# Substitutions in a nanobody against a Sphingomonas STAS/SEC14 domain-containing protein

The surface covered by this nanobody lay mainly on the helical C-terminal stretch of its target, a STAS/SEC14 domain-containing protein from an unclassified Sphingomonas. It mixed acidic and nonpolar residues and extended onto neighbouring strands and a loop near the N-terminus. All structures and binding outcomes here were computed, not measured.

Target sequence: MFEIRFDDQTGILHLRLEGHWSAATFAHFTATLLYTVTKLRLTSRRYAVLSDASAFAVQTPAIAAAFDRVMRHDKAKRARAVAIVVGSTLNRLQVKRTIDAPNLRVFDTRDEALEWLTGVMIPDAV

Starting nanobody: QVQLQESGGGLVQTGGSLRLSCKASGRTLSDYTVAWSRQAPGKQREFVASISARGSSAYYSGSVKGRFTVSRDNAKETVYLQMNDLKPEDSAVYYCAAGRGGRGGNPRSSKVYWGRGTQVTVSS

The predicted pose of the binder on its target:
Amino acid sequence: MFEIRFDDQTGILHLRLEGHWSAATFAHFTATLLYTVTKLRLTSRRYAVLSDASAFAVQTPAIAAAFDRVMRHDKAKRARAVAIVVGSTLNRLQVKRTIDAPNLRVFDTRDEALEWLTGVMIPDAV
Amino acid sequence: QVQLQESGGGLVQTGGSLRLSCKASGRTLSDYTVAWSRQAPGKQREFVASISARGSSAYYSGSVKGRFTVSRDNAKETVYLQMNDLKPEDSAVYYCAAGRGGRGGNPRSSKVYWGRGTQVTVSS
Repeated sequence: MFEIRFDDQTGILHLRLEGHWSAATFAHFTATLLYTVTKLRLTSRRYAVLSDASAFAVQTPAIAAAFDRVMRHDKAKRARAVAIVVGSTLNRLQVKRTIDAPNLRVFDTRDEALEWLTGVMIPDAV
Repeated sequence: QVQLQESGGGLVQTGGSLRLSCKASGRTLSDYTVAWSRQAPGKQREFVASISARGSSAYYSGSVKGRFTVSRDNAKETVYLQMNDLKPEDSAVYYCAAGRGGRGGNPRSSKVYWGRGTQVTVSS
């Protein structure tokens, strides 16, 4: 399952990714995410992303590859910052500090991710 | 309600140092993420540095990393920005602001409290 929620006061787009996904769940997530991000872009709203993947299971190779393509899309680079919260699963093996995205950070806890994003987004707070 | 006041700005030569202070009155700062931002004439306000609630973590923009240090003294309800090796590009009005981070559960408001700003001018 997933949740997508934008907090307009903080400018933080909250994602929660849980469990093992079917192709249908992935398609629904992608459509909802792209709709939300497109709406933010069309209104020139600055935002950051908190992706809580701490309960995200290992996905099939097909779903994992599709997810990577969505996350590398040029439109996803419009976020001011991206925080990814990982659990103790093997999914963290692909999220390394060698990523060329200086505005992306990986965290072990949601609270640490929020502390960083809160600070970064303060200049854009309404 | 939190009221913030910056101090410590002024005129300094290139390569010099200043220490800015952000002092709170009203409520305590210890439960807040505190960020420094700056705005130069004709430019958008930009993130400079932040320190987490209670001071466990600090974050910096790439342009100031290695030169600026943010710290907090919760007993004095004060956050500091130590600015070293100042450059003309650092000239701006510097603002402190306080917002709730992830610590302390689910706060009722996501409101950000701003200070009035302090001018920093770096001469060549």

Residues are numbered sequentially along each chain rather than by an antibody scheme, and belong to the binder unless marked as the target's. Each step modified the template, meaning the best design up to that point.

Step 1. Once S52T was made, the predicted interaction with the target was undermined. S52, in CDR2, had rested against target E115. The variant could not be placed reliably on the target, so the contacts offered no explanation. The starting design remained the template.

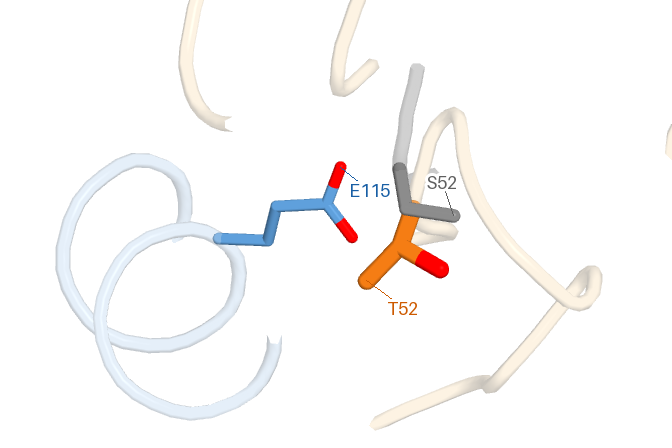
S52T beside target E115, with the old side chain in gray, the new one in orange and the target in blue. These views use one predicted model apiece and draw its polar contacts as dashes; only those that persist from model to model count as bonds in the text.

Step 2. G102A seemed to hurt modelled binding. In CDR3, the G102 backbone had hydrogen-bonded to target E115. Alanine leaned on target L114 instead, while Y59 gained a hydrogen bond to the backbone of target E112. These gains apparently did not repay the lost bond or glycine's flexibility, and the glycine stayed.

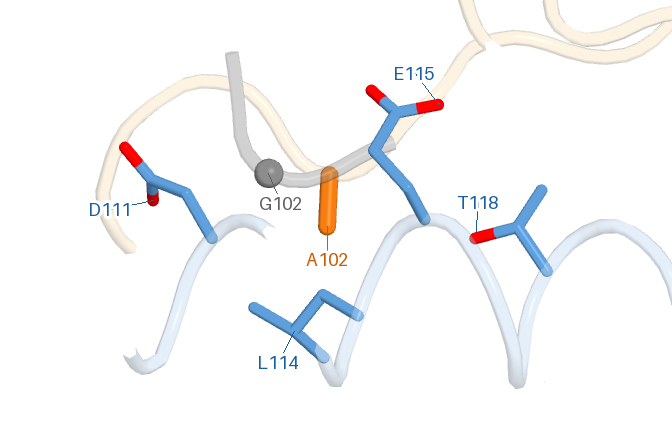
G102A with target D111, L114, E115 and T118.

Step 3. The predicted interface for G102F was likely worse than the template's. Where glycine had bonded to target E115, there was now a bulky ring, and no dependable bound arrangement emerged to show what it did. The substitution was dropped.

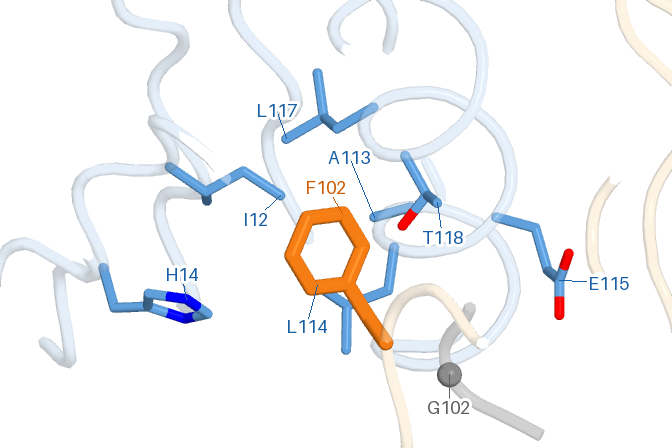
G102F laid onto the template's pose, with target residues including I12, H14, L114, E115 and T118.

Step 4. Under G101P, interaction with the target was predicted to be favored. G101, in CDR3, had only grazed target E115 and T118. Proline settled against target E115, and S109 gained a hydrogen bond to target Q9. Because its ring restricts the backbone, proline may have held the loop in a shape suited to this surface. This variant became the template.

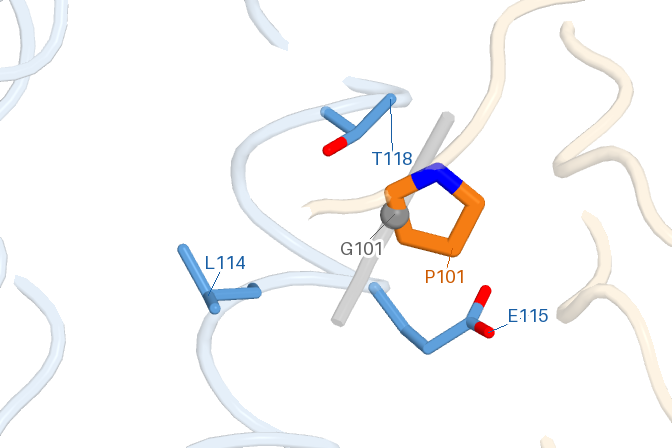
G101P with target L114, E115 and T118.

Step 5. G102F, made next to the new proline, was expected to leave the nanobody less able to bind. In this template G102 only brushed target D111, L114 and T118. Phenylalanine reached target T10, but S109 lost its bond to target Q9 and Y59 lost contact with target R105. The losses seemed to outweigh the gain, and the template was unchanged.

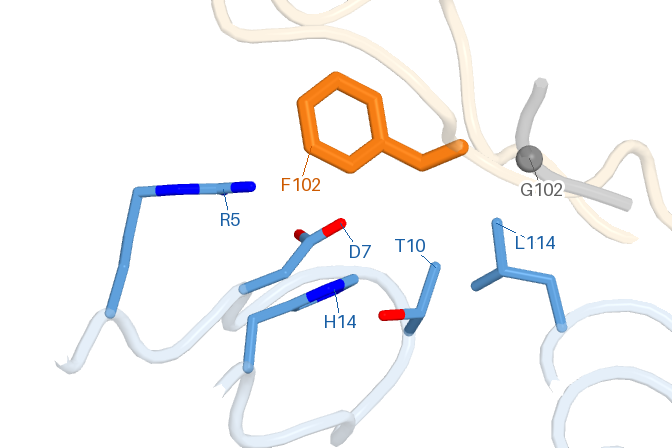
G102F with target R5, D7, T10, H14 and L114.

Step 6. For the binder carrying S52T, predicted association was on par with the template. Threonine lay against target E115 just as serine had, so its extra methyl group appeared tolerable here. The contrast with step 1 suggested that a substitution's effect depended on the sequence around it. Serine was retained.

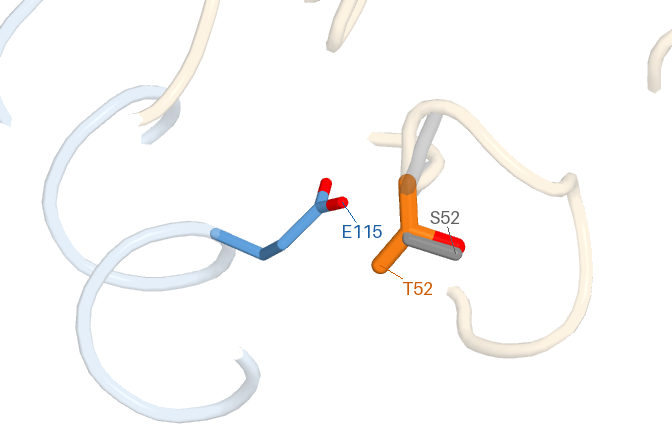
S52T next to target E115.

Step 7. Once G99R was made, the computed interaction was strengthened. G99, in CDR3, had scarcely reached target T118 and I122. Arginine packed against both and hydrogen-bonded to the backbone of target Q9, plausibly using its long aliphatic stem and polar tip for separate jobs. R103 also came to rest on target D111 and formed salt bridges with target D111 and E115, although S109 lost its bond to target Q9. Part of the benefit may therefore have been indirect. G99R joined G101P in the template.

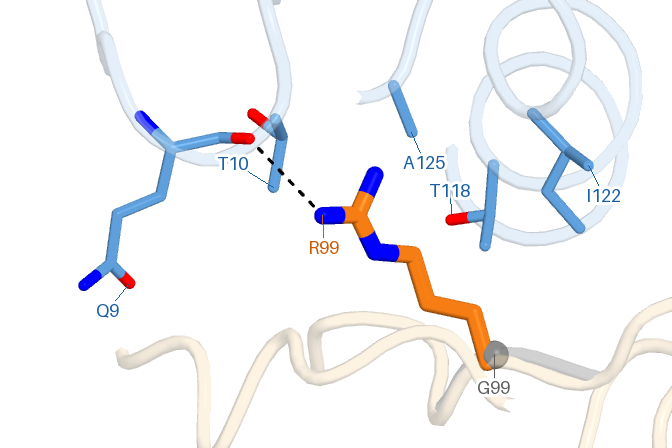
G99R with target Q9, T10, T118, I122 and A125.

Step 8. T33V appeared neutral for predicted binding. T33, in CDR1, had hydrogen-bonded to target E115 and touched target T118. Valine, similar in shape but lacking the hydroxyl, packed against both. S52 lost its contact with target E115, A53 its backbone bond to that residue, and R103 its packing on target D111. The new nonpolar contact may have offset these losses. The substitution was not adopted at this step.

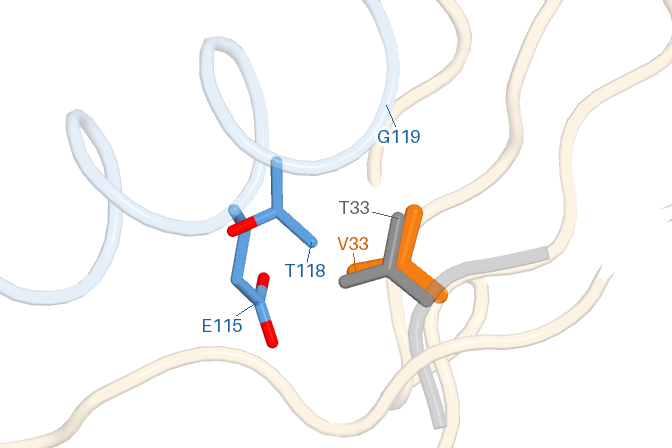
T33V with target E115, T118 and G119.

Step 9. The modelled interface for G102F, now alongside R99 and P101, was likely equal to the template's. Where glycine had made only glancing contacts, phenylalanine nestled among target T10, I12, L114, L117 and T118, and its backbone bonded to the last of these. The G104 and G105 backbones bonded to target R110, and P107 met target H14. However, R99 lost its bond to target Q9, and R103 its packing and salt bridge with target D111. The new contacts apparently only made up for those they displaced, and the template stood.

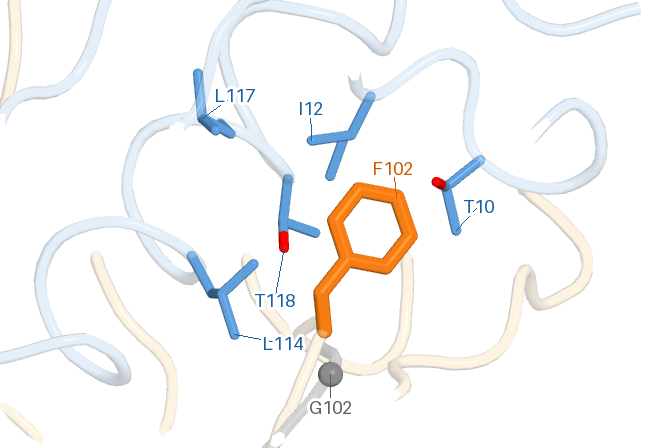
G102F with target T10, I12, L114, L117 and T118.

Step 10. Under G104S, interaction with the target was predicted to be unaffected. This CDR3 glycine had skimmed target R110 and D111, and serine skimmed only the latter. Its hydroxyl found no steady partner on the target, which probably explained the result. It was not kept.

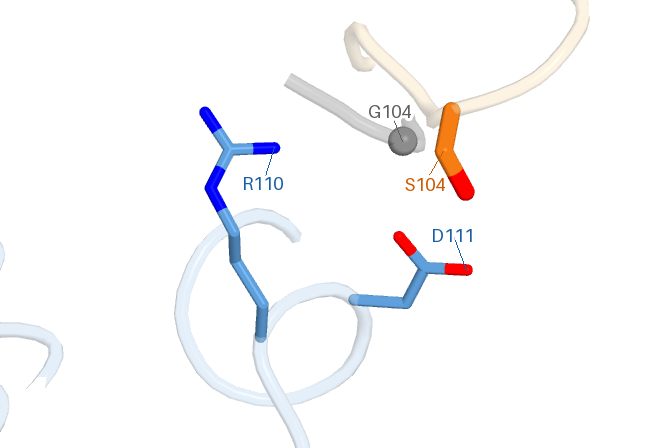
G104S with target R110 and D111.

Step 11. R100K was expected to leave the nanobody just as able to bind. Both side chains were positively charged, and at this CDR3 position each made only marginal contact with target T118. P101 gained packing against target T118 while F47 lost it against target P123, seemingly an even exchange. Arginine stayed.

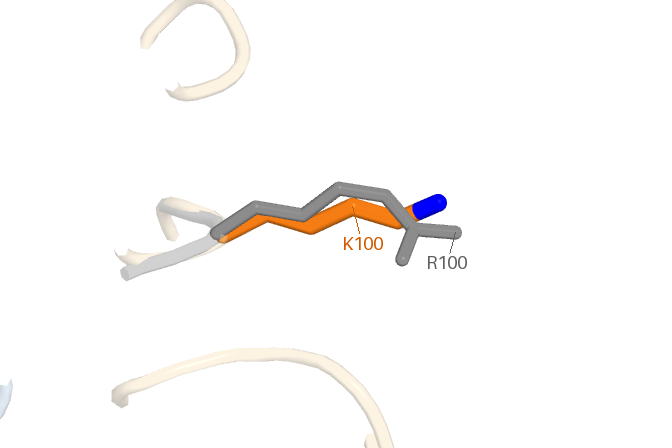
R100K, with no target residue near enough to be drawn.

Step 12. For the binder carrying S52H, predicted association was strongly disfavored relative to the template. Histidine still touched target E115, and S37 and W114 gained contact with target P123. But A97 came away from target I122, and R103 lost its packing and salt bridge with target D111. The ring, larger than serine or threonine, may have shifted the binder, though the contacts did not fully explain so large a drop. The variant was discarded.

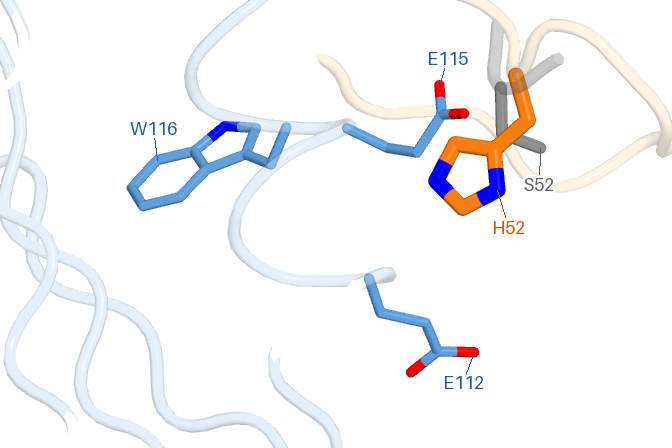
S52H with target E112, E115 and W116.

Step 13. Once Y59G was made, the modelled interaction was severely undermined. Y59, in CDR2, had lain against target R105, F107 and W116, whose flat side-chain groups are natural partners for an aromatic ring. With glycine there, no reliable complex was obtained, suggesting that tyrosine served as an anchor. It remained in the template.

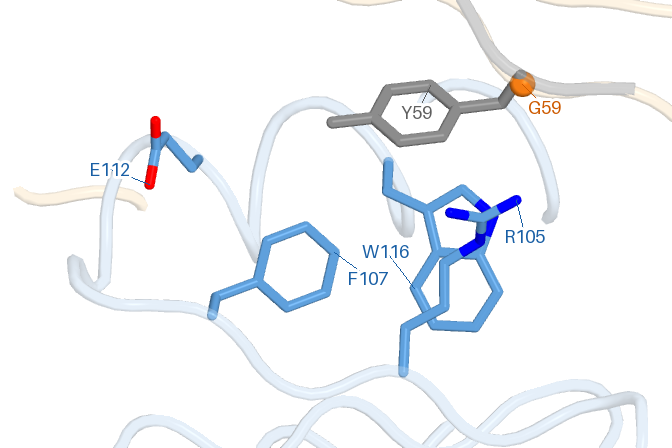
Y59G laid onto the template's pose, with target R105, F107, E112 and W116.

Step 14. T33I/S50R/R103L seemed to hurt predicted binding greatly. The variant had no trustworthy placement on the target. Isoleucine could not reproduce the T33 hydrogen bond to target E115, nor leucine the R103 salt bridges to target D111 and E115. Arginine may also have been crowded where S50, in CDR2, had lightly touched target G119. No single substitution could be blamed, and none was kept.

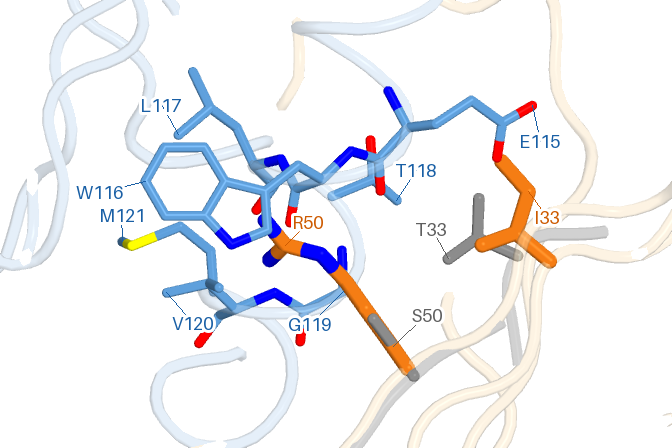
T33I/S50R laid onto the template's pose, with target residues E115 through M121.

Step 15. The computed interface for G104D was likely as good as the template's. Like glycine, aspartate only grazed target R110 and D111, and it added a faint contact with target L114. R103 stopped packing against target D111 but kept its salt bridges. As with serine, position 104 appeared peripheral, and the template did not change.

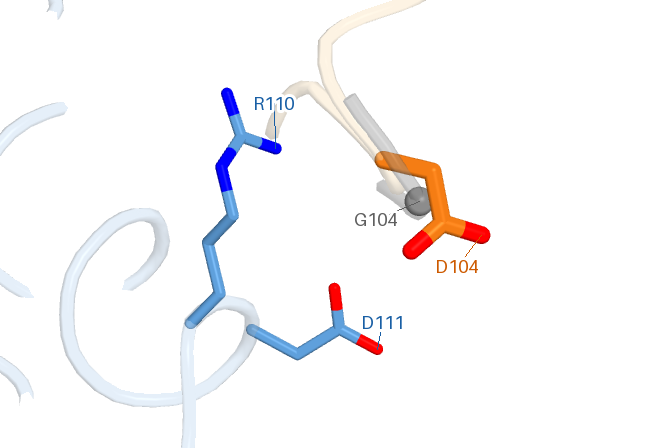
G104D with target R110 and D111.

Step 16. Under T33V/G102R/S109P, interaction with the target was predicted to be favored. Whereas G102 had hardly engaged the target, arginine packed against target D7, Q9 and T10, forming a salt bridge with the aspartate and a hydrogen bond with the glutamine. V33 again exchanged a hydrogen bond to target E115 for packing, and P109 brushed target Q9 where serine had lacked a steady contact. R99 gained contact with target T10, P101 moved from target E115 to target L114, and the S110 backbone bonded to target Q9. S52 and A53 lost their contacts with target E115. R102 was a plausible contributor, particularly as T33V alone had been neutral, but its effect could not be separated from that of S109P or the combination. All three were carried forward.

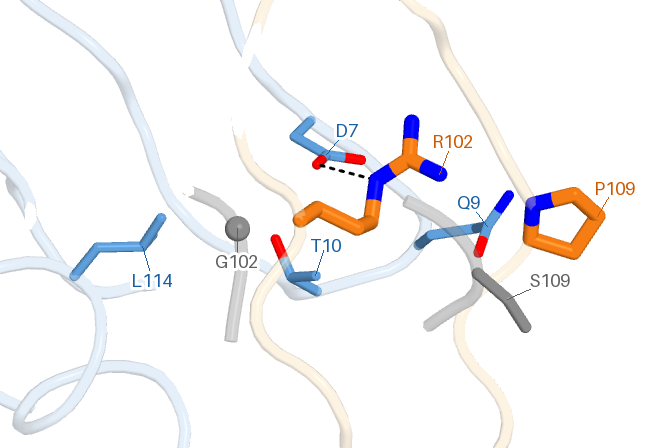
G102R/S109P with target D7, Q9, T10 and L114.

The best design overall carried T33V/G99R/G101P/G102R/S109P. It was predicted to bind far better than the starting nanobody, and its interface was modelled with confidence.

Final sequence: QVQLQESGGGLVQTGGSLRLSCKASGRTLSDYVVAWSRQAPGKQREFVASISARGSSAYYSGSVKGRFTVSRDNAKETVYLQMNDLKPEDSAVYYCAARRPRRGGNPRPSKVYWGRGTQVTVSS

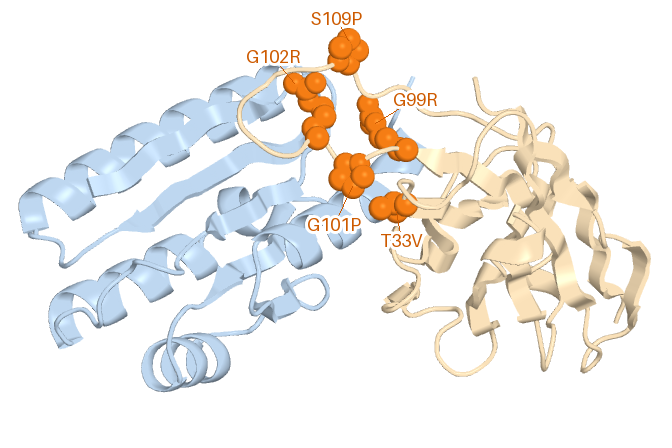
The whole final complex, with the target in pale blue, the binder in pale orange and the side chains that differ from the start as orange spheres.

Against this target, the predictions favored a CDR3 with proline at 101 and arginines positioned to reach specific partners. R99 spanned target Q9, T118 and I122, R103 paired with target D111 and E115, and R102, seen only in combination, paired with target D7. They also favored keeping the aromatic Y59 against target R105, F107 and W116. Nonpolar A35, F47, A97, V112 and W114 covered the target's C-terminal end, though none was varied. Position 33 accepted threonine or valine, while positions 100 and 104 were indifferent to the substitutions tried.

The predictions argued against removing the ring at 59, enlarging serine at 52, or combining T33I/S50R/R103L. Alanine and phenylalanine at 102 never helped, even when phenylalanine packed extensively. The favored binder held the target's nonpolar surface while offering well-placed positive charges to its acidic residues.